# Fitting a minibinder to a Bacteroidales protein

The target is a 3-keto-disaccharide hydrolase domain-containing protein from Bacteroidales: MKKLLVALFALGTLTANAQTFKDTFDSNSMGWTEISGKDGEAVIKEGVMHLEGKKSGGLSLLGGVKDASEIMTHCFTNIDVQKNFEIKCKANVKKINENNMVGIVLDYLDDRNFMLFAIDDKQAYFLQYRDGDLVGAAKNLLKVTKKKDTRFDFSIKSTYKKLEFFVNGMLALELRYRDLISNGVGFYTYGAQVADFDDLELIQ

The starting design is a 76-residue minibinder: MSRSPFRVDVDLSDMEVKITAPEVREKFYEVARRASVRYEGASYDPDRKILRLDFLDEESSRVFQRDFLKRLLRLR

Folding the sequences together gives this model.
């Protein structure tokens, strides 16, 4: 009886197992962290997740002690990170240049343990933090990006073979598979940046 | 000190490849010195593609790692 029910249920779930979760930011339904401070904010308003960082780091900065803003918000999802999935969103920024970034966060457990996929005006970046240490990094030149483009479609596909980061439909980074430890996802800005994120989709 | 307690191994195996060990190390030393980061040094293992950073204290490692990719890899 149990084995027959499990087999029948598993067969049914295979045919209907494509799942899409969406957040259109009409409310804080997923429990996003919100930030309000003098150096910037992360707040759901007017149908978007609005991130604003106020301080530019500039190129005169020595060794990371400059007060460039880093704004990161997150929520925890119900994605099974041990299976294939895709995360997608749209970002609209005030401007993109060499001194700011916009991106998405994956594998967020806490502020010491996460993956970051971000862009500036010319490059895509991957950073991985574990226990507060930078343990992985990659970069690549952005393909097919207009210089004044301020609207970005972001996607990350996770499979057992690789992690792939897409910007406006074009592959920006391809990484070896890494063990994910958390279903936390998020949004990120660096420097003086204003970014509105919308249309989050989690597909599994 | 044969092994720093504040050692960080950065896996660069997903980098598309022509960042050479001398260039990476020279940029690390330049950035670290200008930021007054206390460090023992950096080494790069090209077979494993691991950049090893040895700091003298935790604060130095945190300061440098905060902007590592932006500072080191953007300087190219």
């Amino acid at each position: 009886m149990k084995k027959l029910l499990v087999a029948l249920f598993a067969l049914g779930t295979l045919t209907a197992n494509a799942q899409t979760f969406k957040d259109t930011f009409d409310s804080n339904s997923m429990g996003w962290t919100e930030i309000s401070g003098k150096d910037g904010e992360a707040v759901i308003k007017e149908g978007v997740m609005h991130l604003e960082g106020k301080k530019s780091g500039g190129l005169s900065l020595l060794g990371g002690v400059k007060d460039a803003s880093e704004i990161m918000t997150h929520c925890f999802t119900n994605i099974d990170v041990q299976k294939n999935f895709e995360i997608k969103c749209k970002a609209n920024v005030k401007k993109i240049n060499e001194n700011n970034m916009v991106g998405i966060v994956l594998d967020y457990l806490d502020d010491r343990n996460f993956m970051l996929f971000a862009i500036d005006d010319k490059q895509a970046y991957f950073l991985q933090y574990r226990d507060g240490d930078l343990v992985g990094a990659a970069k690549n030149l952005l393909k097919v990006t207009k210089k004044k483009d301020t609207r970005f479609d972001f996607s990350i596909k996770s499979t057992y073979k690789k992690l792939e980061f897409f910007v406006n439909g074009m592959l920006a980074l391809e990484l070896r598979y890494r063990d994910l430890i958390s279903n936390g996802v998020g949004f990120y800005t660096y420097g003086a940046q204003v970014a509105d994120f919308d249309d989050l989709e989690l597909i599994q | 000190m044969s092994r720093s307690p504040f050692r960080v191994d950065v896996d660069l195996s997903d980098m598309e490849v022509k960042i050479t060990a001398p260039e990476v190390r020279e940029k690390f030393y330049e950035v670290a010195r200008r930021a007054s980061v206390r460090y023992e040094g950096a080494s790069y293992d090209p077979d494993r593609k691991i950049l090893r950073l040895d700091f003298l204290d935790e604060e130095s490692s945190r300061v440098f790692q905060r902007d590592f990719l932006k500072r080191l890899l953007r300087l190219r």

The binder's first strand pairs with the target strand around L134 to A137, and the following loop reaches target K139, R176 and R178. The binder's second helix lies across target M101, Y125, L127 and Y190, a largely hydrophobic patch bordered by acidic residues. All structures and binding outcomes here are computed predictions, with no measurements behind them.

## D9I

Binder D9, in the first strand, only grazes target L134 and V135. If you are weighing an order for D9I, should you expect better or worse binding than the starting design?

Worse; predicted binding drops. The mutant cannot be placed reliably on the target, and the aspartate's sparse contacts do not explain why.

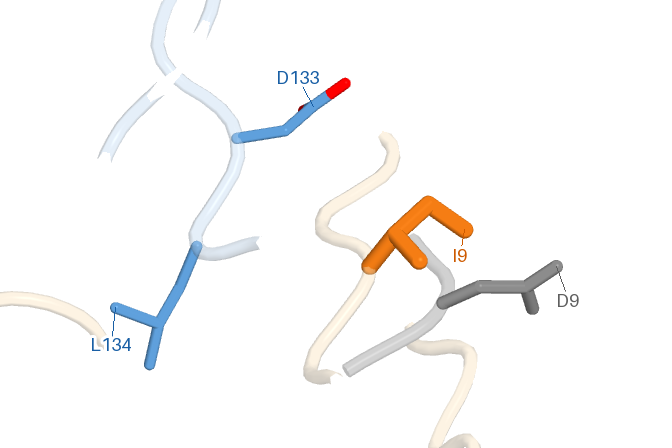
D9I beside target D133 and L134, with the old side chain gray, the new one orange and target residues blue. These views use one predicted model apiece and draw its polar contacts as dashes; the text counts only contacts that most of the models share.

## Q65I

Binder Q65, in the second helix, rests against target D133 and L134, hydrogen bonding to D133 and the L134 backbone. Would Q65I bind any differently from the running best?

Yes, it is predicted to bind more weakly. No dependable pose emerges, possibly because isoleucine's side chain cannot supply those hydrogen bonds.

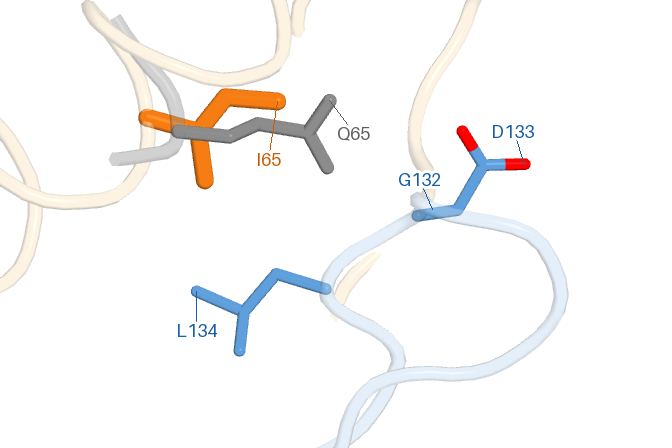
Q65I beside target G132, D133 and L134.

## V10I

Binder V10, in the first strand, sits against target L134 and G136. What verdict describes the predicted effect of V10I on binding?

None. I10 still touches L134, though no longer G136, and some contacts shift near the binder's C-terminus. Isoleucine is beta-branched like valine and probably suits the strand about as well. The running best keeps valine.

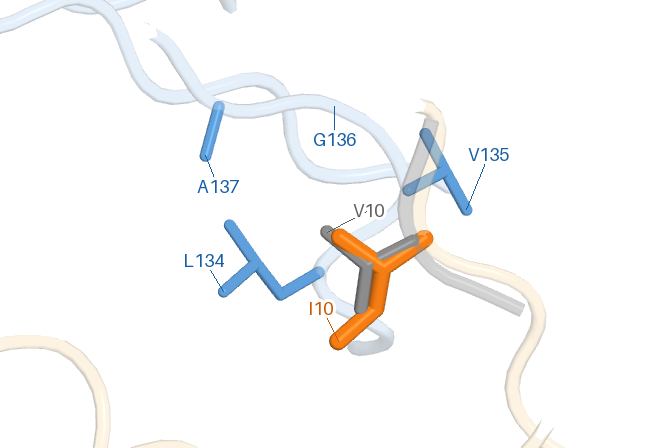
V10I beside target L134 to A137.

## V10L

V10L puts leucine in place of the same valine, next to target L134 and G136. Does this mutant gain or lose affinity?

It loses predicted affinity, and its placement becomes uncertain. Since isoleucine is the same size and is tolerated, the missing beta branch is a likelier cause than bulk.

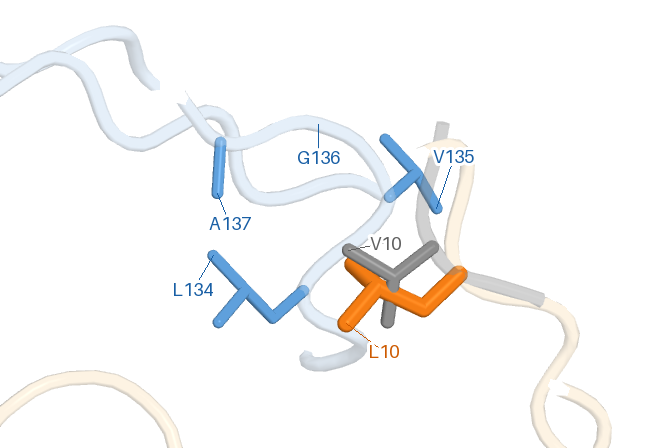
V10L beside target L134 to A137.

## D67Q/K70H

In the second helix, binder D67 just brushes target Y190. Binder K70 touches target M101 and Y190, bonds to the E98 backbone and forms a salt bridge with D120. Does D67Q/K70H bind better or worse than the running best?

Far better; predicted binding improves greatly, and both mutations carry forward. Binder Q67 lies against target D67 and A68 and hydrogen bonds with A68, E70 and Y190. Binder H70 nestles among target M101, Y125 and Y190, while binder R66 gains contacts with target D111 and F114.

Removing a negative charge near target acids may help, as may setting a ring among tyrosines. Because the mutations come together, neither can take the credit alone.

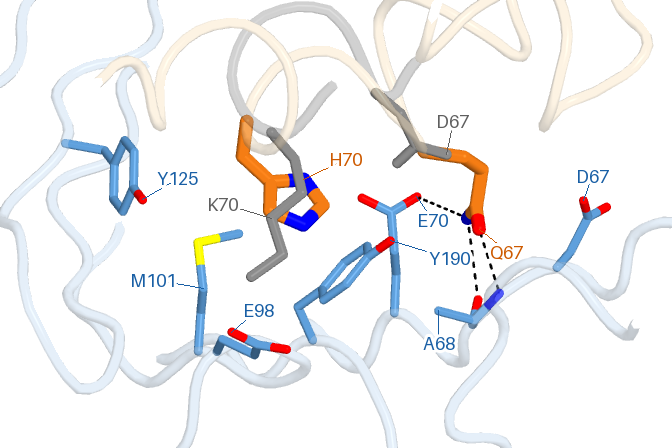
D67Q/K70H among target D67, A68, E70, E98, M101, Y125 and Y190.

## L73Q

Binder L73, late in the second helix, leans on target Y125, and its backbone bonds to target K139. Would L73Q change how the running best binds?

Yes, modelled binding is far weaker. Q73 finds hydrogen bonds to target E98, D120 and Q123, but the binder shifts, losing salt bridges to target R176 and E70 and its hydrogen bond to D133. Satisfying the polar side chain seems to pull the rest of the interface out of place.

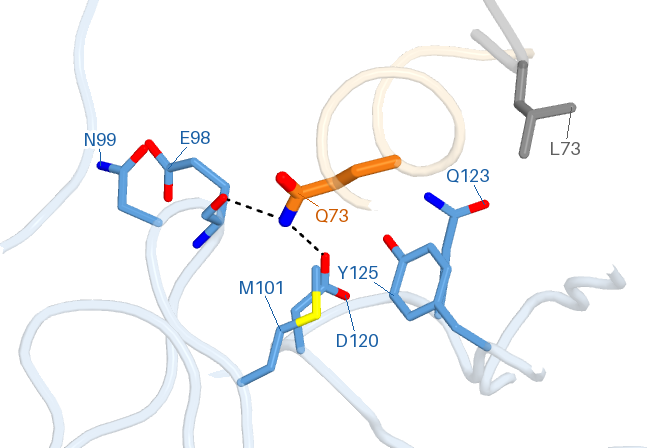
L73Q near target E98, M101, D120, Q123 and Y125, with the old binder laid onto the new pose.

## Q65S

Binder Q65 still reaches from its helix to target D133 and L134. What is the expected consequence of Q65S?

Decline, and a large one. S65 keeps only the bond from its backbone to target Y129, and the binder's first strand loses its pairing with target V135. Serine is polar but apparently too short to replace glutamine, whose reach may also steady the paired strands.

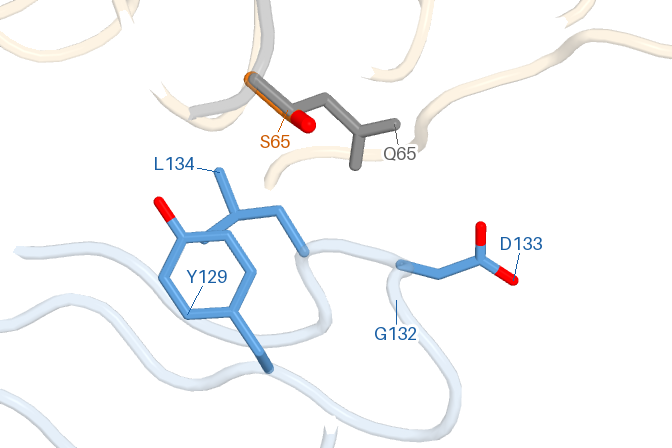
Q65S beside target Y129, G132, D133 and L134.

## Q67T/H70P

Binder Q67 hydrogen bonds with target A68, E70 and Y190, while binder H70 contacts target M101, Y125 and Y190. Does Q67T/H70P gain or lose affinity against the running best?

It loses a great deal of predicted affinity. T67 hardly reaches the target, and P70 touches only target L127. Threonine may be too short, and proline may strain the helix, but their effects cannot be separated here.

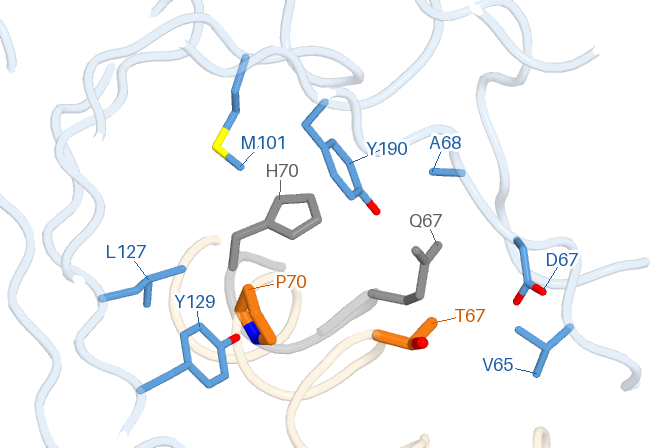
Q67T/H70P among target V65, D67, A68, M101, L127 and Y190.

## M15D

Binder M15, in the loop after the first strand, lies against target A138 and K139. Would ordering M15D get you a better or worse binder?

Better; computed binding improves, and M15D joins the running best. D15 forms a salt bridge with K139, and the backbone of binder L75 gains a bond to target K122. Pairing opposite charges is a plausible reason in this setting.

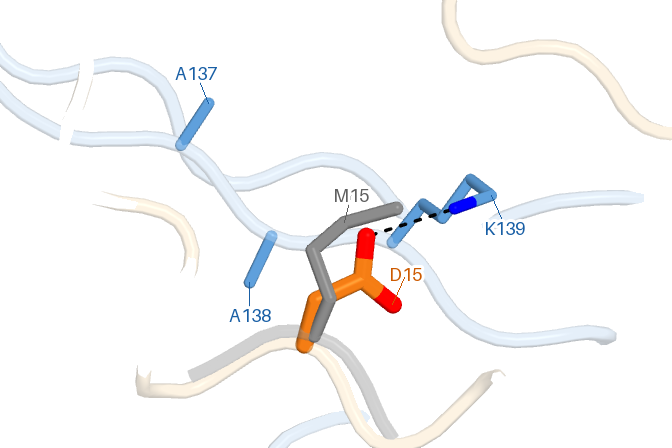
M15D beside target A137, A138 and K139.

## H70P/L75E

Binder H70 sits among target M101, Y125 and Y190. Binder L75, at the helix's end, touches target Q123, K139 and L141. Would H70P/L75E bind any differently from the running best?

Yes, far more weakly, by prediction. E75 forms a salt bridge with K139 but no longer touches L141, and P70 again contacts only target L127. Proline is the natural suspect, since both mutants carrying it fare badly, but it is never tested alone.

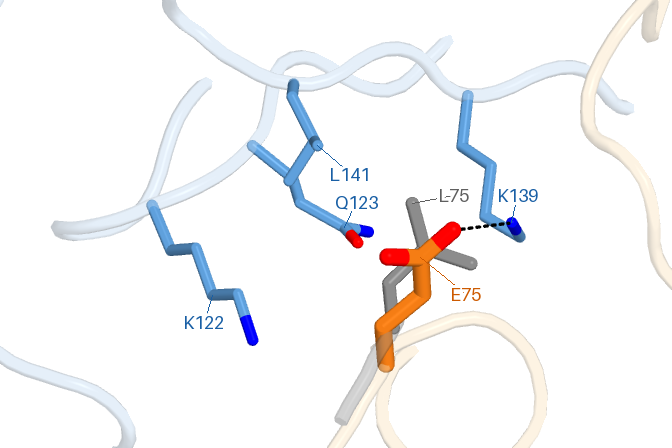
L75E beside target K122, Q123, K139 and L141.

## D11P/Q65M

Binder D11 pairs backbone to backbone with target V135 and A137 and forms a salt bridge with R176. Binder Q65 bonds to target D133 and L134. Which word sums up the modelled effect of D11P/Q65M?

Decline, a steep one, with no trustworthy pose to inspect. Proline lacks the backbone NH used in strand pairing, and methionine lacks glutamine's amide, so either or both could be responsible.

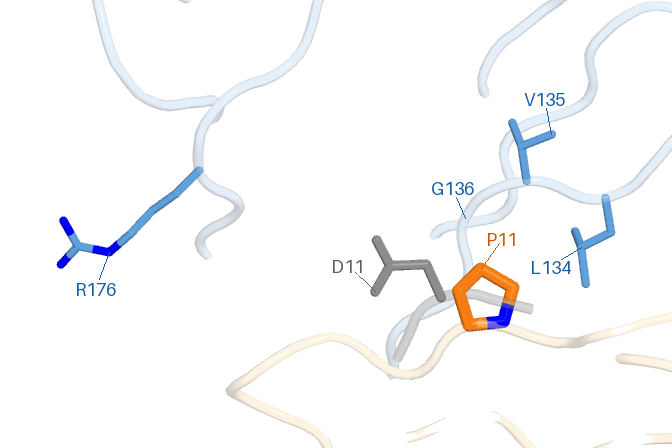
D11P beside target L134, V135, G136 and R176.

## L69F

Binder L69, in the second helix, now touches only target L134. Does L69F gain or lose affinity?

It gains predicted affinity and becomes the running best. F69 spans target L127, L134 and A137, and binder V17 picks up a contact with target K139. The larger ring probably fills this hydrophobic patch more completely.

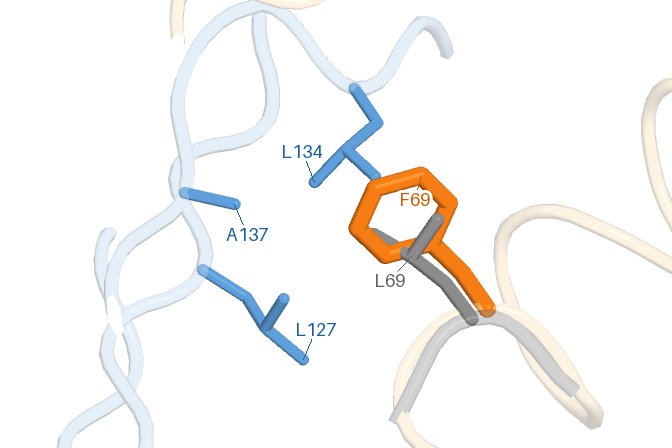
L69F among target L127, L134 and A137.

## E40D

Binder E40, in the second strand, makes no lasting contact with the target. Should you expect E40D to bind better or worse than the running best?

Neither; predicted binding is about the same, and E40 stays. D40 is also clear of the target, so shortening the side chain presumably matters little.

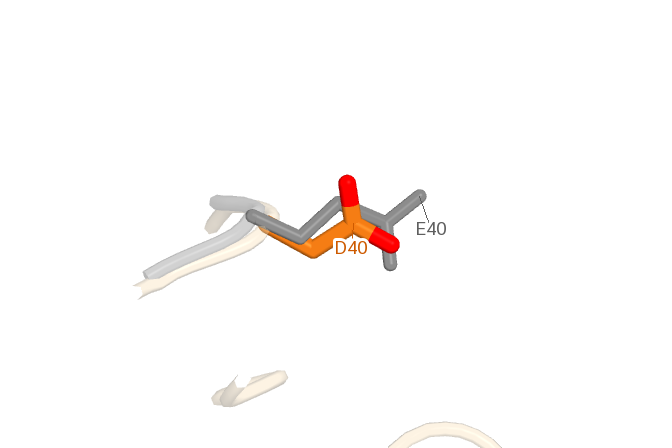
E40D, with no target residue close enough to draw.

## L75V

Binder L75 touches target Q123, K139 and L141, and its backbone bonds to K122 and Q123. Would L75V make a difference to binding?

No, essentially none is predicted, and leucine stays. V75 gives up L141 but keeps the other contacts, which suggests that leucine's extra reach is dispensable.

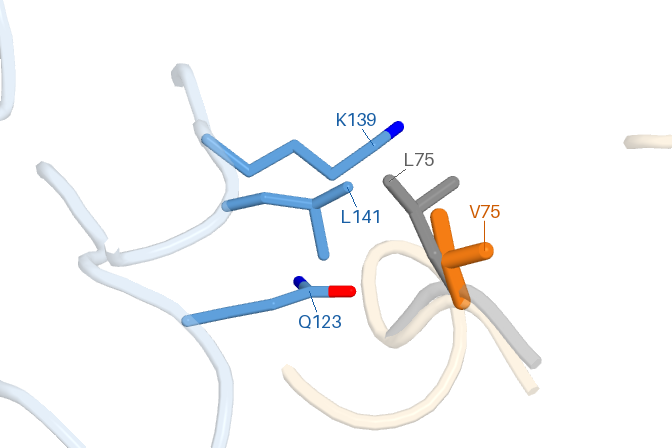
L75V beside target Q123, K139 and L141.

## D15M

Binder D15 now rests against target A138 and K139, with a salt bridge to the latter. Does D15M, which restores the loop's starting residue, gain or lose affinity?

It gains affinity in the prediction and is carried forward. M15 touches the same residues without the salt bridge. Elsewhere, binder R34 and R71 gain bonds to the backbones of target G64 and E98, while binder S13 loses its bond to target R176.

The opposite swap also ranks better, before F69 is present. The preference may depend on that context or reflect uncertainty in the predictions; the local contacts do not settle it.

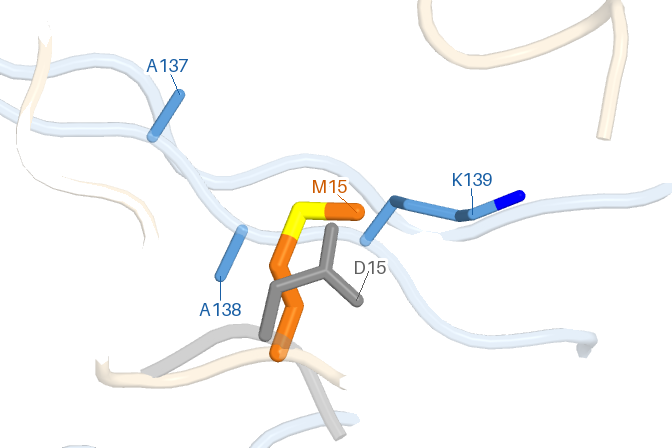
D15M beside target A137, A138 and K139.

## D67Q/L69F/K70H and what the target wants

The best design overall carries D67Q/L69F/K70H and is predicted to bind far better than the start: MSRSPFRVDVDLSDMEVKITAPEVREKFYEVARRASVRYEGASYDPDRKILRLDFLDEESSRVFQRQFFHRLLRLR

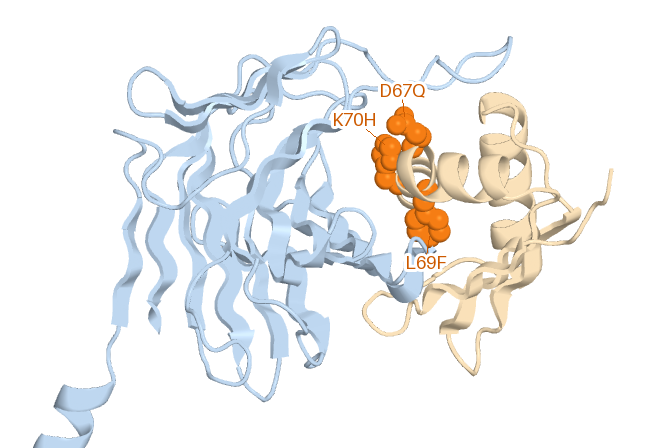
The whole final complex, with the target pale blue, the binder pale orange and side chains that differ from the start as orange spheres.

The predictions favor a binder that pairs a strand with target V135 and A137 and lays a helix alongside. In that strand, they favor keeping D9, a beta-branched residue at 10, and D11 with its backbone free to pair. Binder D11 and D14 offer negative charges to target R176 and R178, while position 15 shows no consistent preference between methionine and aspartate.

On the binder's helix, they favor glutamine's long, neutral, hydrogen-bonding side chain at 65, phenylalanine at 69 for the hydrophobic patch, and nonpolar leucine at 73. Glutamine at 67 and histidine at 70 are favored as a pair. Binder R66 and R74 meet the target's acidic border, though neither is varied, and positions 40 and 75 tolerate conservative changes.

The predictions argue against isoleucine at binder position 9, leucine at 10, short or nonpolar residues at 65 and glutamine at 73. Proline at 11 or 70 also looks worth avoiding, although that evidence comes only from double mutants.